The target is the large ribosomal subunit protein uL29c from diatoms of the order Thalassiosirales, or possibly one domain of it. Its binding site is a mostly helical surface, where two phenylalanines lie among charged side chains, together with an adjoining loop.

The target sequence is: MSSLPEDIQQLMAQLQSIEKELFDLRFKKATRQPFKSHKIKQLRRQVAQIKTRLGAAVKPAPSDAKK

The starting design is a 79-residue minibinder: MKSAEEVLRGMSPEQRAAFFEIVDLFDEYAEYSSAAAAERLIPTYAVRFAERFPDVSAEELANAWLEEFRRRLRARRRQ

Structure prediction before any mutation:
């Protein structure tokens, strides 16, 4: 983790935190505990947004002639 | 210590469904982070599962989850 650029490190840290929160909510759902289902949808959207930003930030494009 | 199969045999259908749903969560977490990170979560969530379902031993469940998680991981890595 410490060998990555700071912007990517922050995105990965955010993703990891959100994935842990999502895990806890889905665990509560699986064991019939109270949970905020709207929060699951919200966190899934945030995961998708962060993954898109990570894909864009990590992909160098030195040979753009080949799309 | 009981195998994952023996633990599952002692569970209700609802508990078995939760068992596999949560293994899916461990698989997904390992994909986002690492297998080692997912394995570190297992004992904590085994205790919480046993708090919800007191008939289930947290120690036996943690071992059963670890066994099933590693079995799935090995099957994927062979490809």
């Amino acid at each position: 983790m410490s060998s990555l650029p700071e912007d990517i490190q922050q995105l990965m840290a955010q993703l990891q935190s959100i994935e842990k929160e999502l895990f806890d909510l889905r665990f509560k759902k699986a064991t019939r505990q109270p949970f905020k289902s709207h929060k699951i949808k919200q966190l899934r959207r945030q995961v998708a947004q962060i993954k898109t930003r990570l894909g864009a930030a990590v992909k160098p494009a030195p040979s753009d002639a080949k799309k | 210590m009981k195998s994952a199969e023996e633990v599952l045999r002692g569970m209700s259908p609802e508990q078995r469904a939760a068992f596999f749903e949560i293994v899916d969560l461990f698989d997904e977490y390992a994909e986002y982070s690492s297998a080692a990170a997912a394995e570190r979560l297992i004992p904590t969530y085994a205790v919480r599962f046993a708090e919800r379902f007191p008939d289930v031993s947290a120690e036996e469940l943690a071992n059963a989850w670890l066994e099933e998680f590693r079995r799935r991981l090995r099957a994927r890595r062979r490809q």

All structures and outcomes here come from computation, and none has been checked by experiment. Helices 2 and 3 of the binder face the target's Phe23 and Phe27. Each step applies several mutations to the parent, meaning the best design so far.

Do Ala18Gly, Tyr32Leu, Arg48Leu and Phe53Val make the binder stickier? No, it is predicted to be less sticky, and the parent stays. Leu48 in helix 3 still rests on target Phe27 but cannot form arginine's salt bridge to target Asp24, and the small Val53 in the loop lets go of target Thr31. These losses probably outweigh a new hydrogen bond from binder Tyr45 to target Lys20.

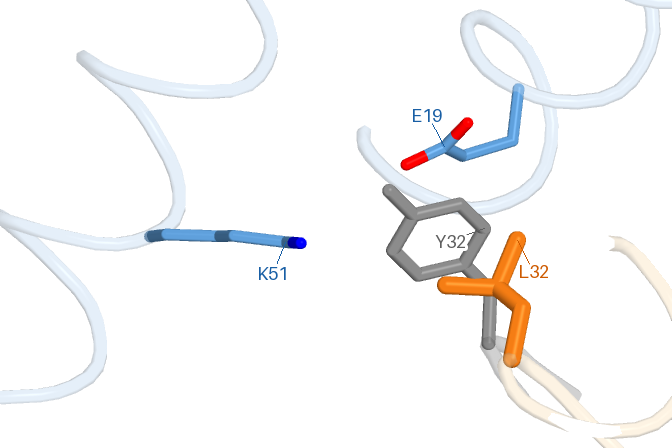
Tyr32Leu beside target Glu19 and Lys51, with the old side chain gray, the new one orange and target residues blue. Each close-up shows one of several predicted models, with close polar atoms joined by dashes; a bond that most other predictions lack is treated as absent in the text.

Is Tyr32Arg with Phe53Trp an upgrade over the parent? Yes, it is a predicted upgrade in binding, and both mutations carry forward. In helix 2, arginine lies against target Glu19 as tyrosine does, and its positive charge adds a salt bridge. The larger Trp53 keeps target Thr31 and also reaches target Arg32. Either gain could be responsible.

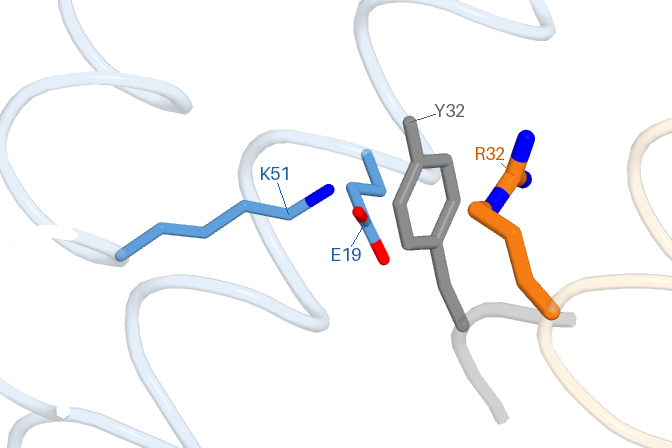
Tyr32Arg beside target Glu19 and Lys51.

Does the variant with Glu14Gln, Glu21Asp, Ile22Leu and Phe49Trp lose affinity? Yes, computed affinity falls sharply, so the parent is kept. Neutral Gln14 and shorter Asp21 each give up a salt bridge to target Arg32, a likely cost. Binder residue 22 also shifts from target Ala30 toward Phe23, while Trp49 retains the contact with target Thr31.

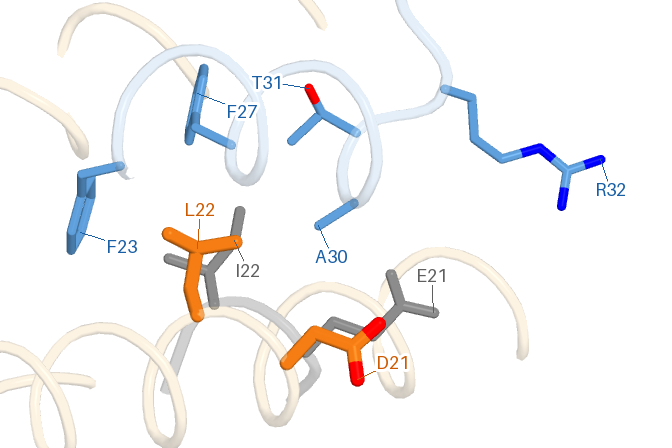
Ile22Leu and Glu21Asp with target Phe23, Phe27, Ala30, Thr31 and Arg32.

Do Tyr29His and Leu61Val help the binder stick better? No, modelled binding stays roughly where it is, and neither is adopted. Both tyrosine and histidine at binder position 29 only graze target Phe23, and position 61 in helix 4 makes no lasting contact. Binder Trp53 slips off target Arg32 at little apparent cost.

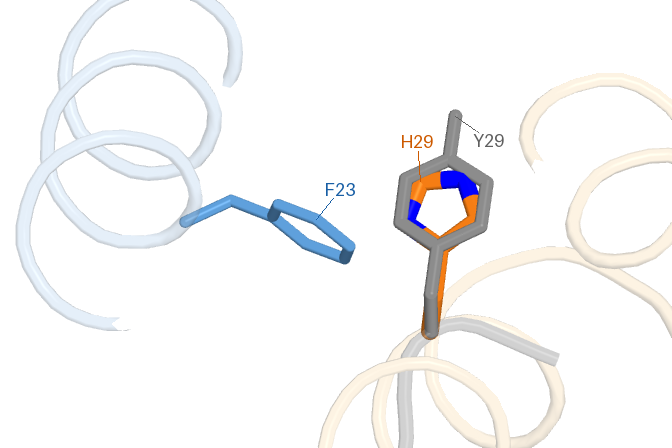
Tyr29His beside target Phe23.

What verdict would you give Ile22Leu with Tyr45Trp? Unfavourable; predicted binding goes far down, and the parent stands. Trp45 in helix 3 still covers both target phenylalanines but lacks the hydroxyl that hydrogen-bonds to target Asp24. Leu22 keeps isoleucine's partners, target Phe27 and Ala30, though its different branching may fit them less well.

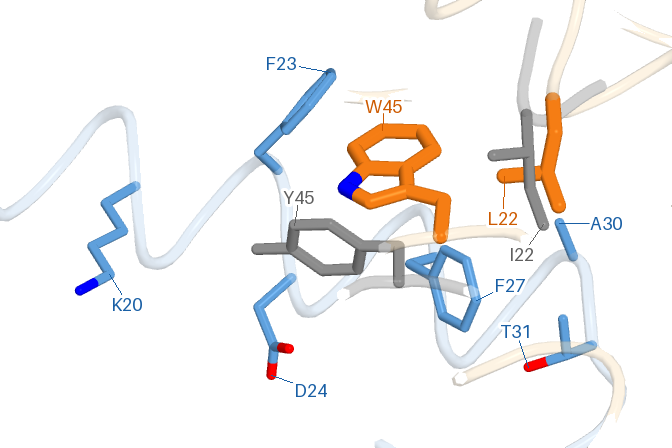
Tyr45Trp and Ile22Leu with target Phe23, Asp24, Phe27 and Ala30.

What's the verdict on Ile22Trp with Glu28Tyr? Unfavourable, with much weaker binding expected, so both are dropped. The variant cannot be placed reliably on the target, leaving only the parent's contacts to reason from. Tryptophan may be too bulky for the space by target Phe27 and Ala30, and tyrosine cannot replace glutamate's salt bridge to target Arg26.

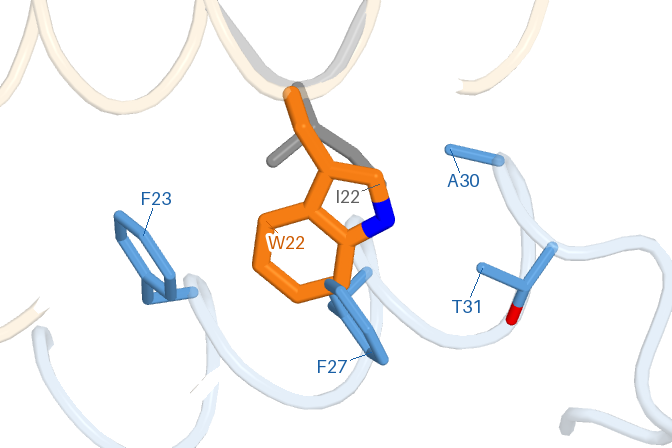
Ile22Trp laid onto the parent's pose, near target Phe23, Phe27, Ala30 and Thr31.

Do Glu14Lys, Leu25Lys and Leu41Tyr make the binder stickier? No, it is modelled as far less sticky, with no dependable bound arrangement, and the parent remains. The parent's Leu25 nestles against target Phe23, Arg26 and Phe27, while its Glu14 pairs with target Arg32. Both lysines would probably bring positive charge close to an arginine, one of them within a greasy patch.

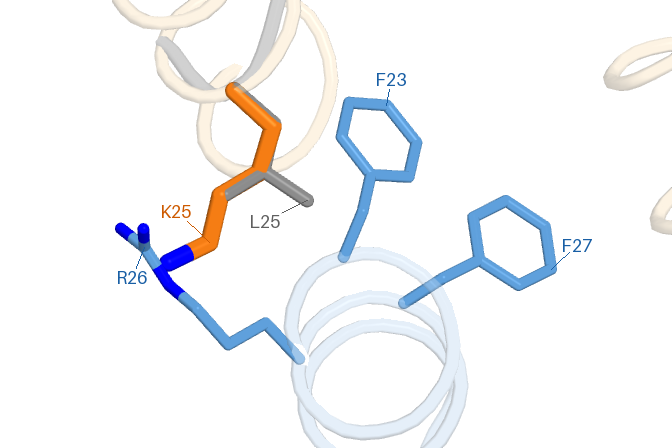
Leu25Lys laid onto the parent's pose, near target Phe23, Arg26 and Phe27.

Is the combination of Ala17Val, Ile22Gln, Arg32Asn and Tyr45Phe an upgrade? No, it is a large downgrade in predicted binding and is discarded. Its placement is uncertain, but the mutations remove the charge that pairs with target Glu19 and the hydroxyl that bonds to target Asp24. Polar Gln22 is also likely to suit target Phe27 poorly.

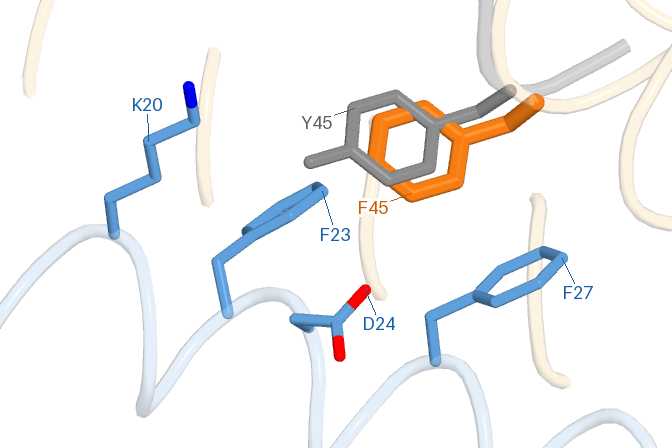
Tyr45Phe with target Lys20, Phe23, Asp24 and Phe27.

Does the variant with Ile22Asp, Leu25Gln, Phe26Tyr and Glu28Leu lose affinity? Yes, much of the predicted affinity is lost, and the parent is retained. No trustworthy complex emerges. Making binder positions 22 and 25 polar plausibly spoils helix 2's hydrophobic cover over the target phenylalanines, and Leu28 has no charge to offer target Arg26.

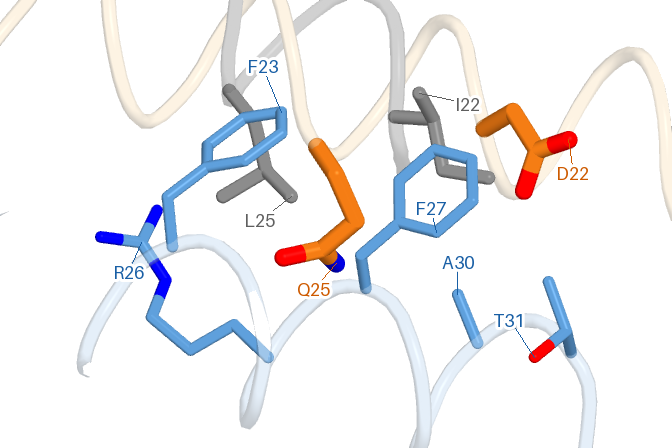
Leu25Gln and Ile22Asp with target Phe23, Arg26, Phe27 and Ala30.

Do Phe26Leu, Ser33Gln, Thr44Glu and Arg48Lys help the binder stick better? Yes, computed binding improves, and this becomes the parent. Two idle binder positions join the interface: Gln33 meets target Gln16 and Glu19, and Glu44 forms a salt bridge with target Lys20. Lys48 preserves the contacts with target Asp24 and Phe27 without arginine's close approach to the like-charged target Lys20, and Leu26 still touches target Phe23. Better charge matching may explain the gain, though no mutation is tested alone.

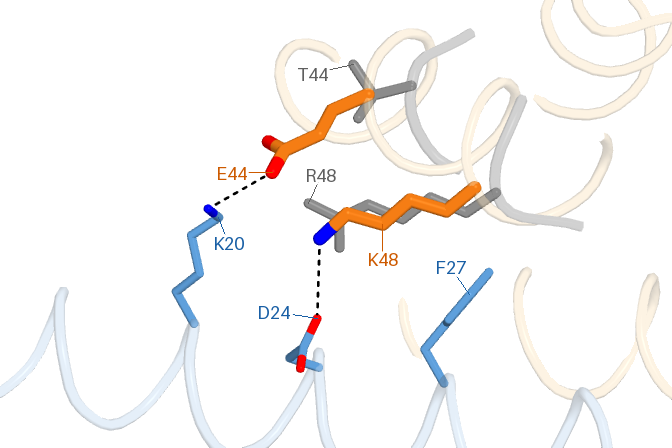
Arg48Lys and Thr44Glu with target Lys20, Asp24 and Phe27.

What verdict would you give Ala18Pro, Leu25Glu, Tyr29Gln and Phe49Tyr? Unfavourable; expected binding drops steeply, and none is kept. With the bound geometry unresolved, the causes are tentative. Proline may disturb helix 2, Glu25 puts charge where leucine meets target Phe23, and Tyr49 adds a hydroxyl to a ring that sits against target Phe27 and Thr31.

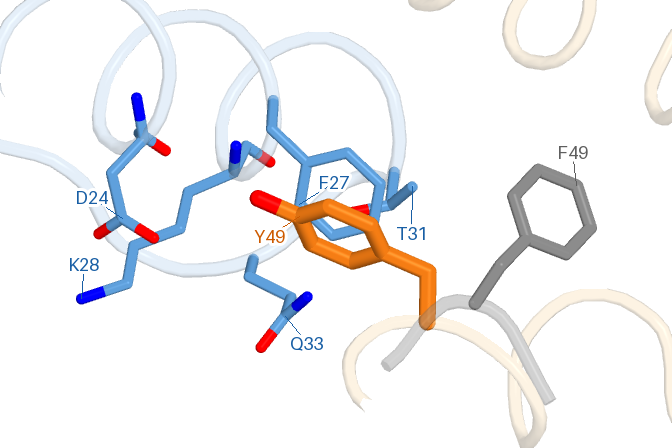
Phe49Tyr laid onto the parent's pose, near target Asp24, Phe27, Lys28 and Thr31.

What's the verdict on Leu26Ser, Glu28Met, Tyr45Glu and Lys48Asp? Unfavourable, with far weaker predicted binding and no convincing placement, so the parent holds. Its Tyr45 and Lys48 both bond to target Asp24 and lean on target Phe27. Two acids there would probably repel the aspartate and uncover the ring, while Met28 forfeits the salt bridge to target Arg26.

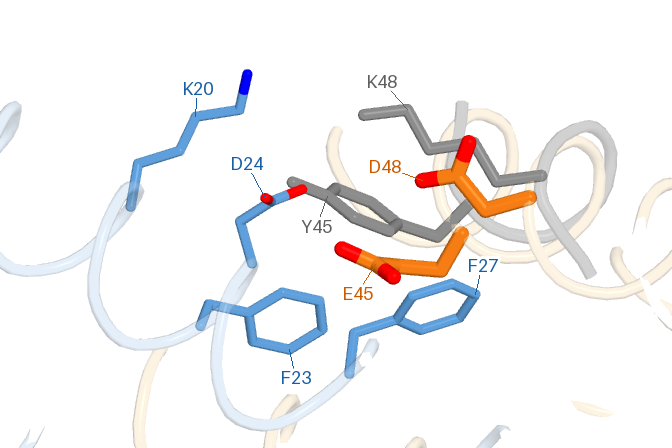
Tyr45Glu and Lys48Asp laid onto the parent's pose, near target Lys20, Phe23, Asp24 and Phe27.

Do Glu21Thr, Tyr29His and Arg77Ala make the binder stickier? Yes, it is predicted to be stickier, and all three pass into the new parent. The contacts do not explain why. Thr21 keeps target Ala30, His29 keeps target Glu19 but leaves Phe23, and position 77 in helix 4 has no stable target partner. Elsewhere, binder Ile22 loses target Ala30, and binder Gln33 loses target Gln16.

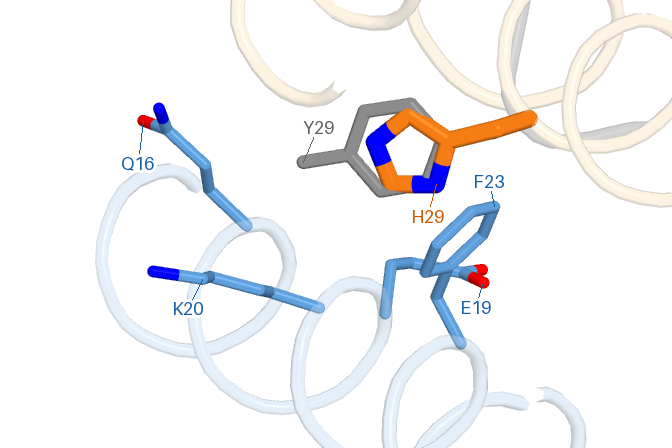
Tyr29His with target Gln16, Glu19, Lys20 and Phe23.

Is the set Arg32Tyr, Arg52Glu and Trp53Phe an upgrade? No, it is a major downgrade in modelled binding, and the parent stays. Tyr32 loses both the packing and the salt bridge with target Glu19. Glu52 in helix 3 still touches target Gln33 but loses arginine's hydrogen bond to the backbone of target Thr31. Phe53 remains against that threonine, so the lost polar bonds seem the likelier cause.

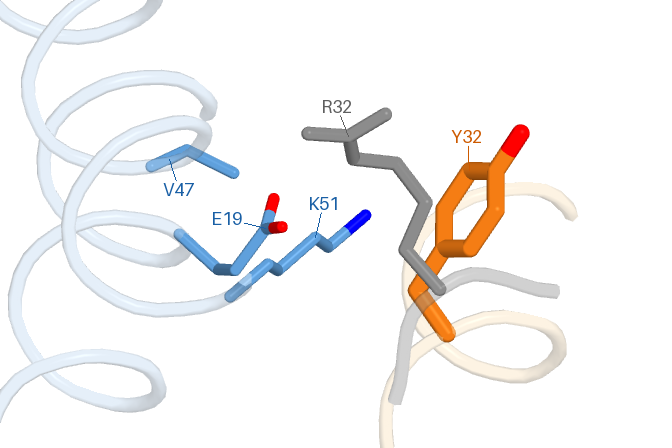
Arg32Tyr with target Glu19, Val47 and Lys51.

Does the variant with Leu26Ala, Gln33Glu, Leu41Ile and Glu44Ile lose affinity? Yes, a large loss is predicted, and it is set aside. How it would sit on the target is unclear. Ala26 offers target Phe23 less surface, Glu33 may repel target Glu19, and Ile44 cannot form the salt bridge with target Lys20.

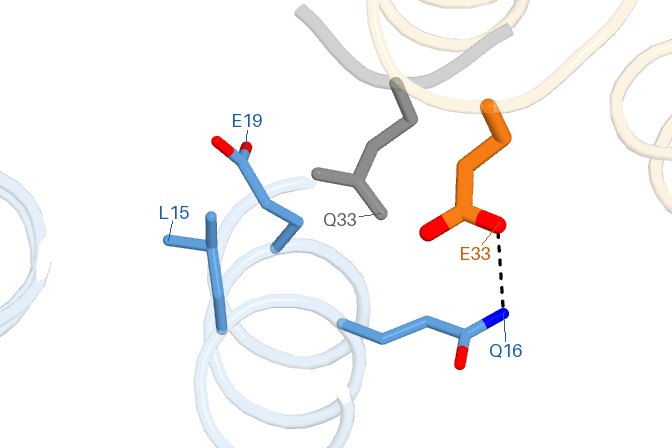
Gln33Glu with target Leu15, Gln16 and Glu19.

Do Arg32Tyr and Trp53Phe by themselves help the binder stick better? No, they make computed binding worse, and the parent is unchanged. Tyr32 only brushes target Glu19 and Lys51, with no salt bridge, while Phe53 keeps target Thr31. The decline is milder than when Arg52Glu accompanies this pair, which suggests that binder Arg52 makes its own contribution.

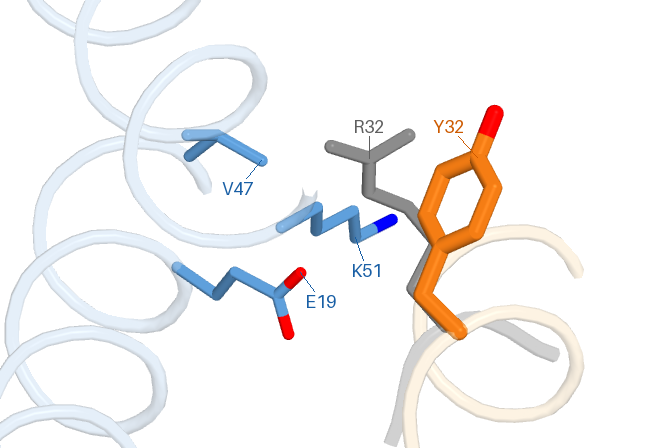
Arg32Tyr beside target Glu19, Val47 and Lys51.

What verdict would you give Leu26Phe, His29Tyr, Arg32Tyr and Lys48Arg? Unfavourable; predicted binding goes far down, and the variant is not taken up. Tyr32 touches target Glu19 but again lacks the salt bridge. Phe26 and Arg48 maintain their positions' contacts, Tyr29 regains target Phe23, and binder Gln33 now hydrogen-bonds to target Glu19, so the contacts only partly explain a drop this large.

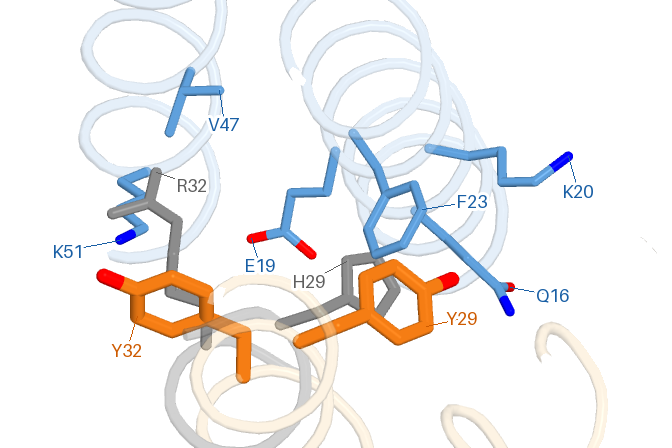
His29Tyr and Arg32Tyr with target Gln16, Glu19, Phe23 and Lys51.

The best design overall carries Glu21Thr, Phe26Leu, Tyr29His, Tyr32Arg, Ser33Gln, Thr44Glu, Arg48Lys, Phe53Trp and Arg77Ala. It is predicted to bind far better than the starting design, and its interface is modelled with confidence.

Its sequence is: MKSAEEVLRGMSPEQRAAFFTIVDLLDEHAERQSAAAAERLIPEYAVKFAERWPDVSAEELANAWLEEFRRRLRARARQ

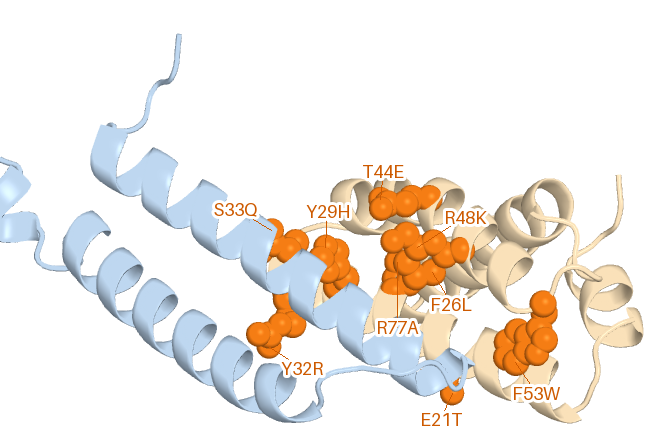
The final complex, with the target pale blue, the binder pale orange and side chains that differ from the start as orange spheres.

Against this target, the predictions favor a hydrophobic centre over target Phe23 and Phe27, supplied by binder Ile22, Leu25, Leu26, Leu41, Tyr45 and Phe49. Around it they favor complementary charges: acids at binder positions 14, 28 and 44 for target Arg32, Arg26 and Lys20 respectively, arginine at 32 for target Glu19, and lysine at 48 for target Asp24. The best design also keeps hydrogen bonds from its Tyr45 to target Asp24 and from its Arg52 to the backbone of target Thr31, with its Trp53 resting on that threonine.

Since mutations always arrive in groups, lessons about single positions are inferences. Even so, every step that replaces binder Ile22, Leu25 or Tyr45 fares far worse, including those with conservative swaps. The predictions argue for leaving those three alone, and against adding charge to the hydrophobic centre, placing acids opposite target Glu19 or Asp24, or trading the surrounding salt bridges for packing alone.